Student: The target is a CheW-like domain-containing protein from Priestia koreensis, with this sequence: MLVNKSVIVKVGEEEFAIQVDYVISIERMQPYRRFPGPEGLLKGMMQVRGEVIPIMSLANYFGERHDKEEQEQRIVVIEYHHKVIGVIVDEATDVVTIEPTNVQKIQEMETVKLGERMIILLDVPSIINKAILS

The starting binder is a nanobody, numbered sequentially along its chain: QVQLVESGGGLVQAGGSLRLSCAASGIISSIVVIGWYRQAPGKERELVAGIIIEFGSTYYADSVKGRFTISRDNAKNTVYLQMNSLKPEDTAVYYCAAILRSSIDDDYWGQGTQVTVSS

Where do they meet?

Tutor: The binder's CDR3 lies against the target's Arg33, Met45, Gln47, Glu51 and Val52, with CDR1 also touching Met45 and Val52. CDR2 covers the target's Phe35 and Pro36 and reaches a largely nonpolar patch around Pro54, Ile85 and Ile132. All structures and binding outcomes here are computed, and none has been checked by experiment.

Student: Each step mutates the working design, the best one so far. What outcome would you anticipate from R101S+S103R in CDR3?

Tutor: A large predicted decline. The binder's Arg101 rests against the target's Glu51 and shares a backbone hydrogen bond with target Val52, while Ser103 only grazes the target. The variant has no reliable pose. Moving the positive charge away from Glu51 may hurt, but the two mutations cannot be separated.

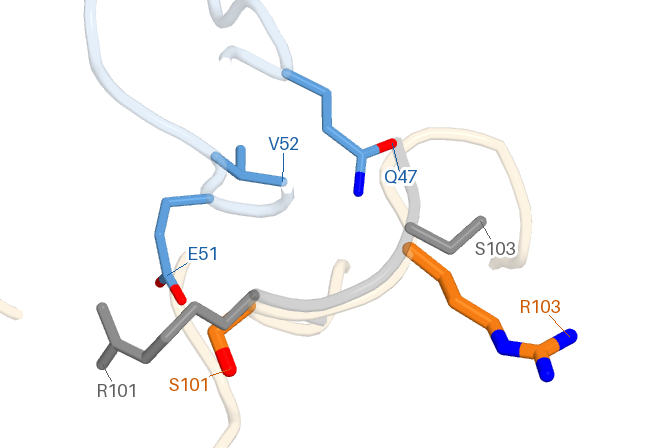
R101S+S103R near target Gln47, Glu51 and Val52, with old side chains gray, new ones orange and target residues blue. Only one of the repeated predictions is pictured each time, with dashes for its possible hydrogen bonds; the text counts only contacts that most of the models share.

Student: Could I104F cost the binder some of its grip?

Tutor: Yes, the predicted grip loosens. The binder's Ile104 nestles among target Arg33, Met45, Gln47 and Val52, and its backbone hydrogen-bonds to Arg33 and Gln47. Phenylalanine also reaches Met46 but loses the Gln47 bond, and the binder's Val32 and Val33 leave Met45. The ring probably crowds this spot.

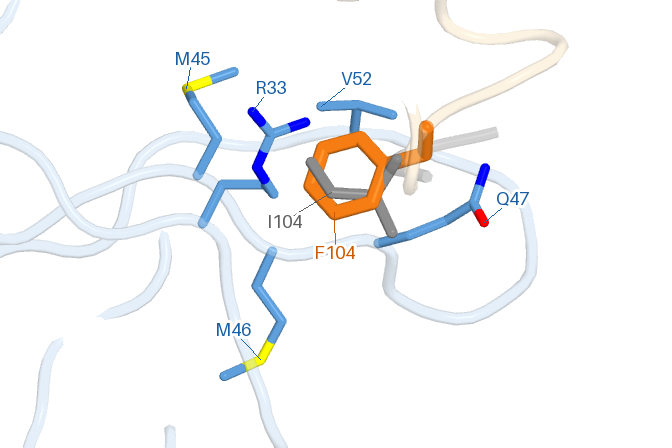
I104F among target Arg33, Met45, Met46, Gln47 and Val52.

Student: Does S57G+I99L make this a better binder?

Tutor: No, it is predicted to be about the same. In CDR2, Ser57 hydrogen-bonds to the backbone of target Ala131 and Ile132, and glycine keeps a link to Ile132 through its own backbone. In CDR3, position 99 trades target Arg33 for Met45. With no gain, neither mutation is kept.

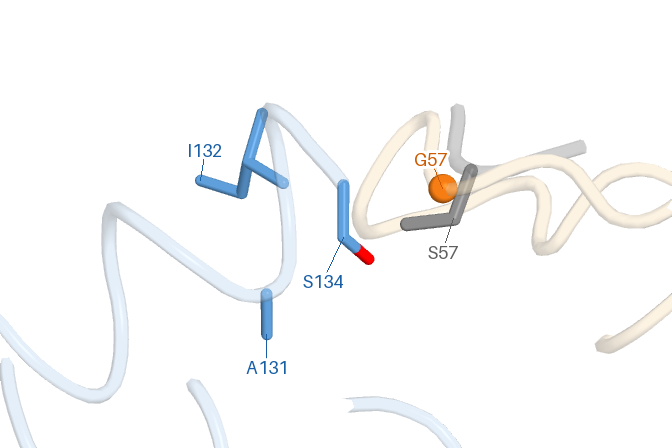
S57G beside target Ala131, Ile132 and Ser134.

Student: With I104Q, would you call the binder stronger or weaker?

Tutor: Much weaker, by prediction, and no dependable pose emerges. Glutamine puts a polar amide where isoleucine lies against the target's Met45 and Val52, which probably suits those greasy side chains poorly.

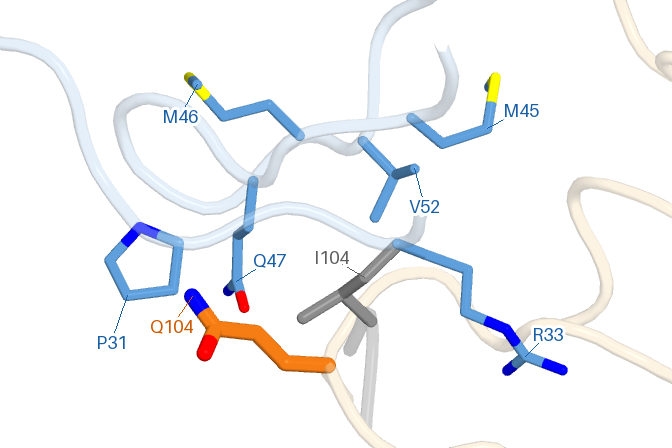
I104Q with target Arg33, Met45, Gln47 and Val52.

Student: Is S102G harmful or helpful to the complex?

Tutor: Harmful, in the model. This CDR3 residue keeps its backbone hydrogen bond to target Gln47, but neighboring Arg101 loses its backbone bond to target Val52, and binder Val32 leaves Met45. A new salt bridge from binder Glu54 to target Lys83 does not compensate. Glycine may make the loop too flexible.

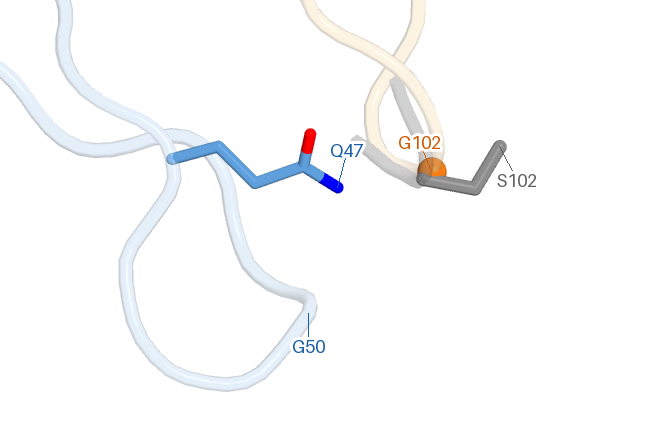
S102G beside target Gln47 and Gly50.

Student: What would you expect from R101W?

Tutor: A steep decline in predicted binding, with no trustworthy pose. Tryptophan is bulky and uncharged, so it cannot complement the target's Glu51 as arginine can. This mutation stands alone, which suggests that the arginine side chain itself matters.

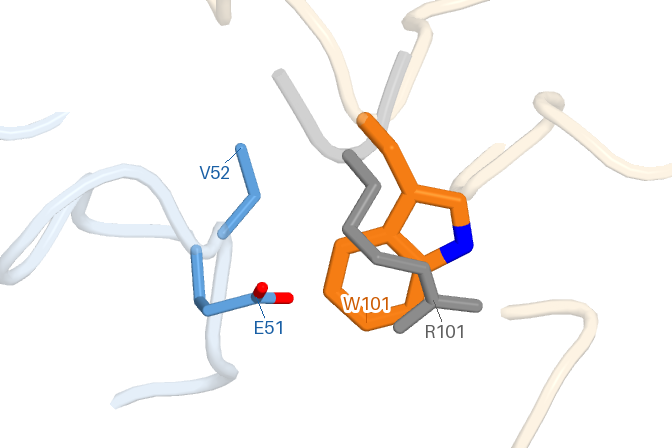
R101W near target Glu51 and Val52.

Student: Might E54Y in CDR2 loosen the binder's hold?

Tutor: Yes, the modelled hold loosens greatly. The binder's Glu54 lies against target Lys83 and hydrogen-bonds to it through the backbone. Tyrosine still touches Lys83 but bonds to the backbone of target His82 instead, and binder Val32 slips off target Val52. Losing a negative charge beside the lysine may contribute.

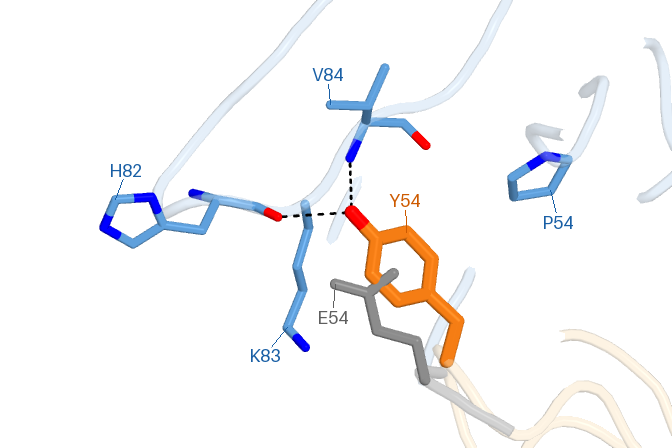
E54Y beside target His82, Lys83 and Val84.

Student: Is the binder any better with S57K+S103P?

Tutor: No, it is predicted to be far worse, and it cannot be placed with confidence. Lysine may be too long for Ser57's position against the backbone of target Ala131 and Ile132, while proline could distort CDR3 right beside Ile104. Either could be responsible.

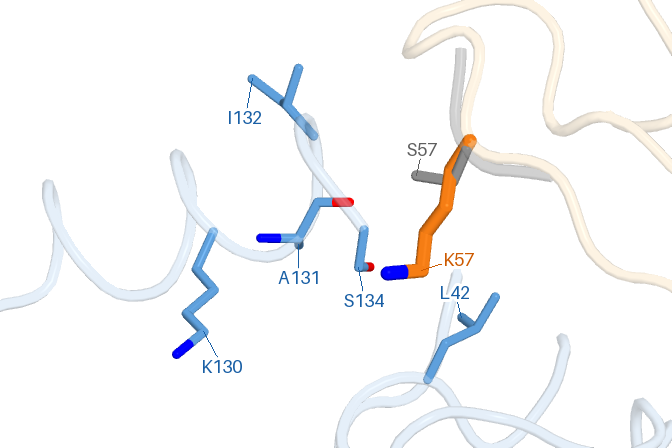
S57K near target Ala131, Ile132 and Ser134, with the variant laid onto the earlier design's pose.

Student: Would V32N+Y59T give a stronger or weaker binder?

Tutor: A far weaker one, as computed. In CDR1, Val32 touches target Met45 and Val52, and asparagine exchanges that for a hydrogen bond to the Val52 backbone. In CDR2, Tyr59 covers target Phe35 and Pro36, whereas threonine touches Phe35 and bonds to the Pro36 backbone. The new bonds seemingly cannot repay the lost nonpolar contact, though each mutation's share is unknown.

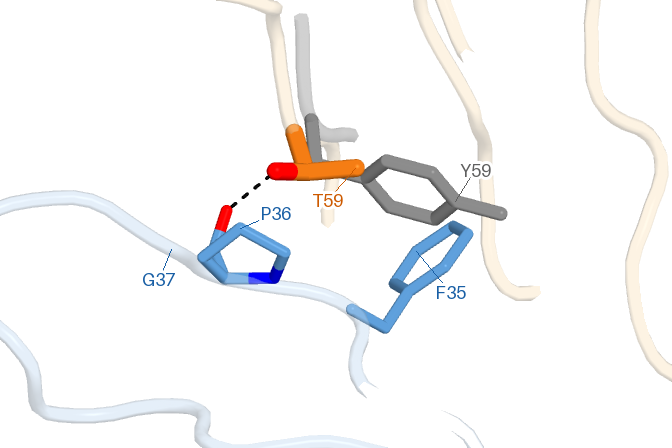
Y59T beside target Phe35, Pro36 and Gly37.

Student: Does I52V+Y59F in CDR2 harm or help the complex?

Tutor: It is predicted to help, and the pair enters the working design. The binder's position 52 keeps target Phe35 but lets go of Leu42. Phe59 covers Phe35 and Pro36 as tyrosine does, and binder Glu54 gains a salt bridge to target Lys83. A ring without a hydroxyl may suit this nonpolar surface, but this step cannot apportion the credit.

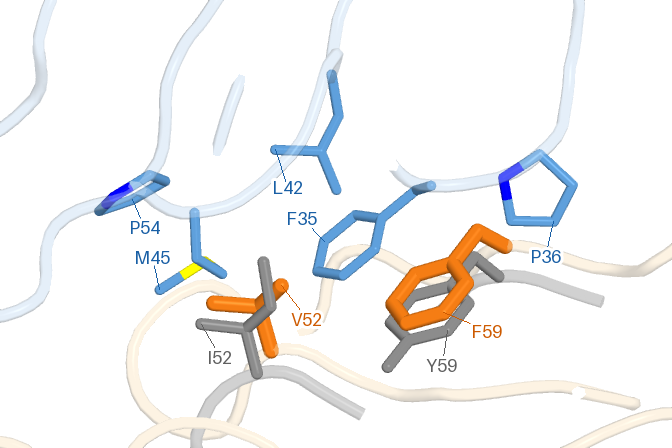
I52V+Y59F with target Phe35, Pro36, Leu42 and Met45.

Student: What do you anticipate for D107E in CDR3?

Tutor: A predicted improvement, so it is carried forward too. The binder's Asp107 forms a salt bridge with target Arg33. Glutamate, one carbon longer, keeps the bridge and also lies against the arginine. Framework residues Ala61 and Lys65 now meet target Pro36 and Pro38, although the Glu54 bridge goes. The extra reach plausibly lets the binder settle more comfortably.

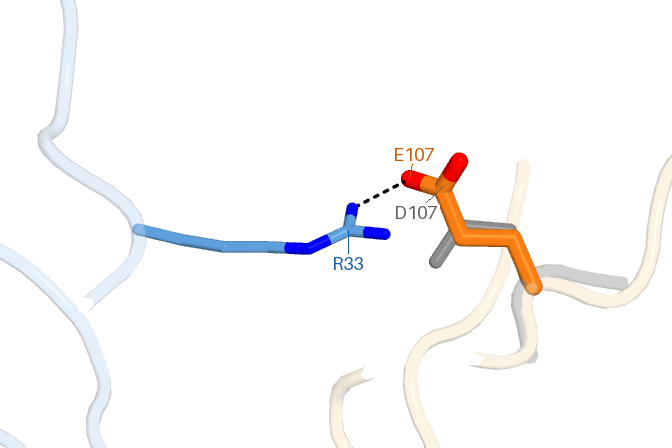
D107E beside target Arg33.

Student: Could going back with F59Y cost some grip?

Tutor: Yes, the computed grip weakens. Either ring covers target Phe35 and Pro36, but with tyrosine the binder's Ala61 and Lys65 lose Pro36 and Pro38. This isolates the hydroxyl as a liability in the working design, perhaps because it nudges the framework away from the proline-rich loop.

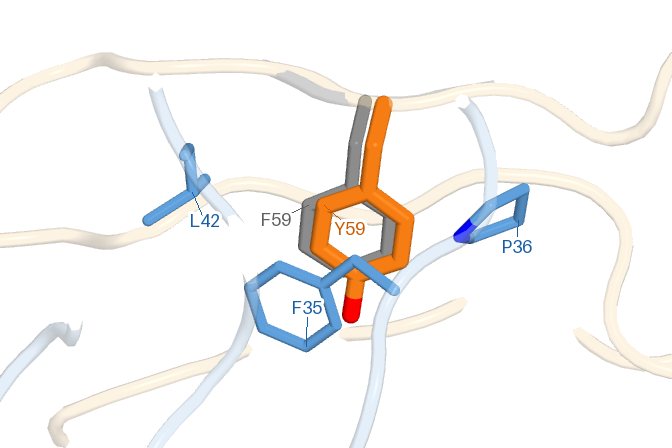
F59Y against target Phe35, Pro36 and Leu42.

Student: Does I104N improve the binder?

Tutor: No, the prediction is much worse. Asparagine adds side-chain hydrogen bonds to target Arg33 and the Met45 backbone, but gives up the bond to Gln47 and the close fit against Arg33, Met46 and Gln47. As with glutamine, a polar group seems a poor substitute for hydrocarbon here.

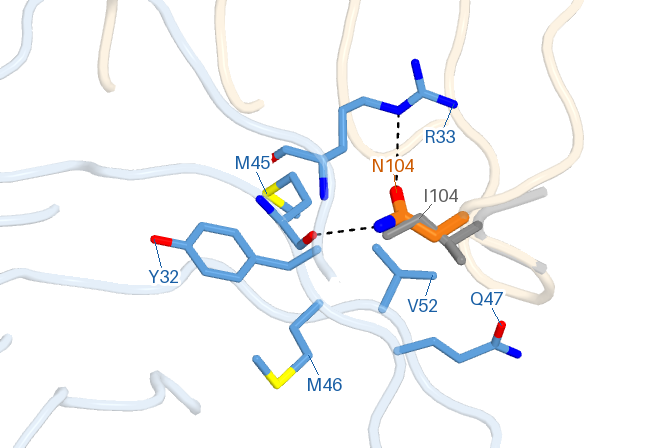
I104N among target Arg33, Met45, Met46, Gln47 and Val52.

Student: Would you call V32I+I104V stronger or weaker?

Tutor: Considerably weaker, in the prediction. The binder's Ile32 touches target Met45 and Val52 just as valine does. Val104 keeps both backbone hydrogen bonds but no longer lies against target Arg33 or Met46, and binder Arg101 comes away from Glu51. Valine may underfill the spot, though crowding from Ile32 is also possible.

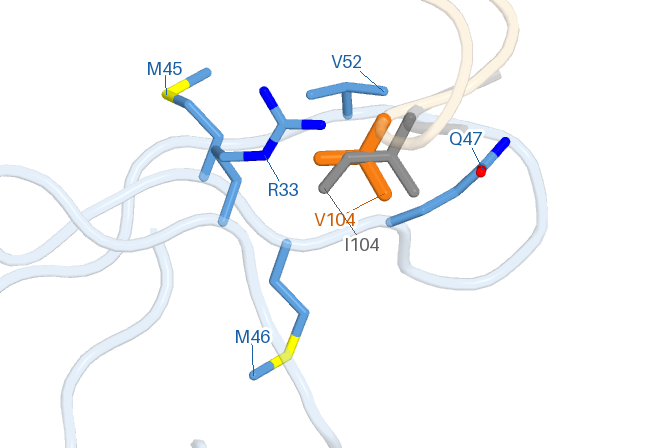
I104V among target Arg33, Met45, Met46, Gln47 and Val52.

Student: Is F55Y+F59Y helpful or harmful?

Tutor: Very harmful to the modelled complex. Phe55 in CDR2 sits among target Pro54, Lys83, Ile85, Ala131 and Ile132. Tyrosine there bonds to the backbone of target Val84 but loses Ala131, and the framework again leaves Pro36 and Pro38. The drop exceeds that of F59Y alone, suggesting that a hydroxyl is also unwelcome at 55.

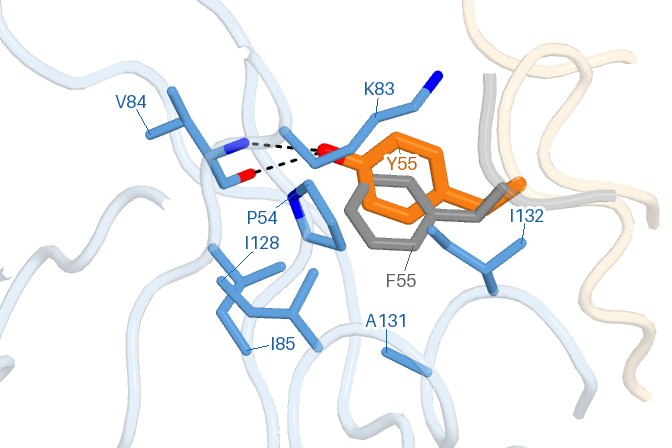
F55Y among target Pro54, Lys83, Val84, Ile85, Ala131 and Ile132.

Student: What outcome would you expect with S102F+S103T?

Tutor: A decline in predicted binding. The binder's Phe102 keeps the backbone bond to target Gln47 and leans on Glu51, while Arg101 loses its own packing there. Thr103, like serine, hardly meets the target. The ring may displace the arginine, but neither mutation is tested alone.

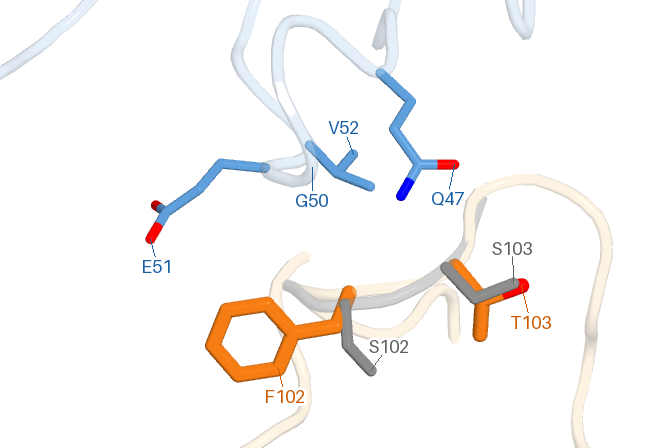
S102F+S103T near target Gln47, Gly50, Glu51 and Val52.

Student: Could S57D weaken the grip?

Tutor: Yes, the predicted grip loosens sharply. In the working design, Ser57 hydrogen-bonds to the backbone of target Ala131. Aspartate touches Ala131 and bonds to the Ile132 backbone instead, while the binder's Val52 shifts from target Phe35 and Met45 to Leu42. A larger, charged group probably fits badly here and displaces CDR2.

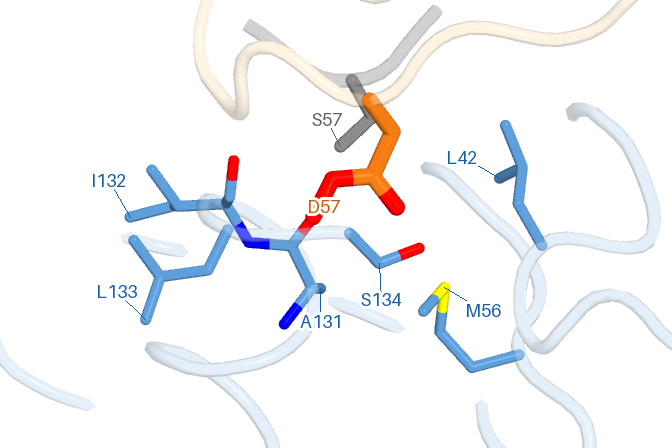
S57D near target Leu42, Ala131, Ile132 and Ser134.

Student: Does F59Y+I104L make a better binder?

Tutor: No, a worse one by prediction. The binder's Leu104 keeps most of isoleucine's neighbors and adds target Tyr32, but loses the backbone bond to Arg33. With Tyr59, the framework contacts to target Pro36 and Pro38 are missing again. F59Y alone also declines, so leucine shows no rescue, and its own cost is unclear.

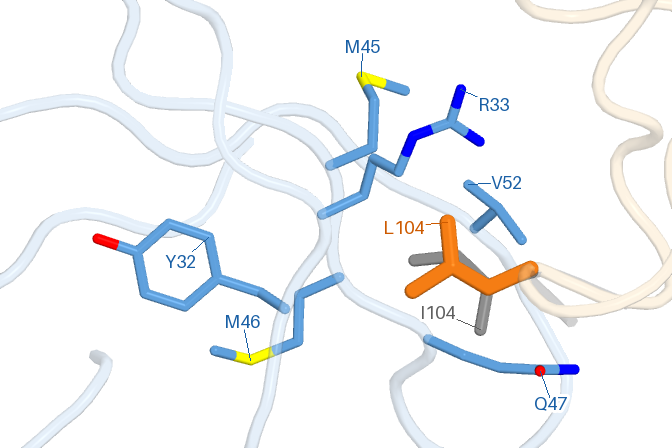
I104L among target Tyr32, Arg33, Met45, Met46, Gln47 and Val52.

Student: Which design comes out best overall?

Tutor: The one carrying I52V+Y59F+D107E, which has a confidently modelled interface and is predicted to bind better than the start: QVQLVESGGGLVQAGGSLRLSCAASGIISSIVVIGWYRQAPGKERELVAGIVIEFGSTFYADSVKGRFTISRDNAKNTVYLQMNSLKPEDTAVYYCAAILRSSIDDEYWGQGTQVTVSS

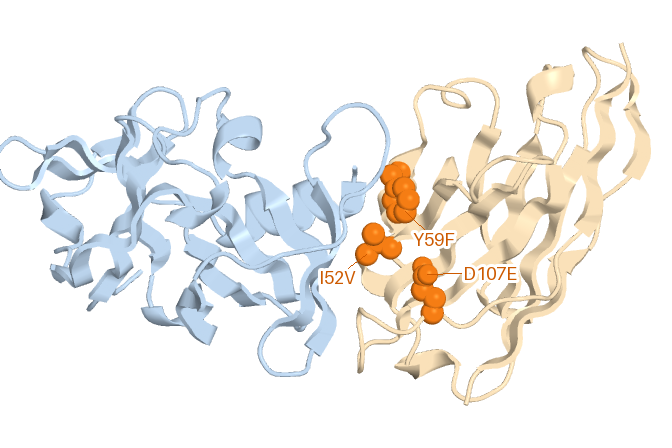
The whole final complex, with the target pale blue, the binder pale orange and side chains that differ from the start as orange spheres.

Student: So what does this target want from a binder?

Tutor: The predictions favor closely fitted nonpolar side chains with complementary charges nearby. On the binder, that means isoleucine at 104 against target Met45 and Val52, phenylalanine at 55 in the patch around Ile85 and Ile132, and phenylalanine at 59 over Phe35 and Pro36. Valine serves at binder positions 32 and 52, though neither is tested alone.

They also favor Glu107 paired with target Arg33, Arg101 paired with target Glu51, and Glu54 near target Lys83. Small serines suit binder positions 57 and 102, where they hydrogen-bond to the target through side chain and backbone, respectively.

The models argue against polar or aromatic residues at 104, hydroxyls on the rings at 55 and 59, charge at 57, glycine at 102, tryptophan at 101 and tyrosine at 54. Above all, they disfavor giving up a snug nonpolar fit to gain a hydrogen bond.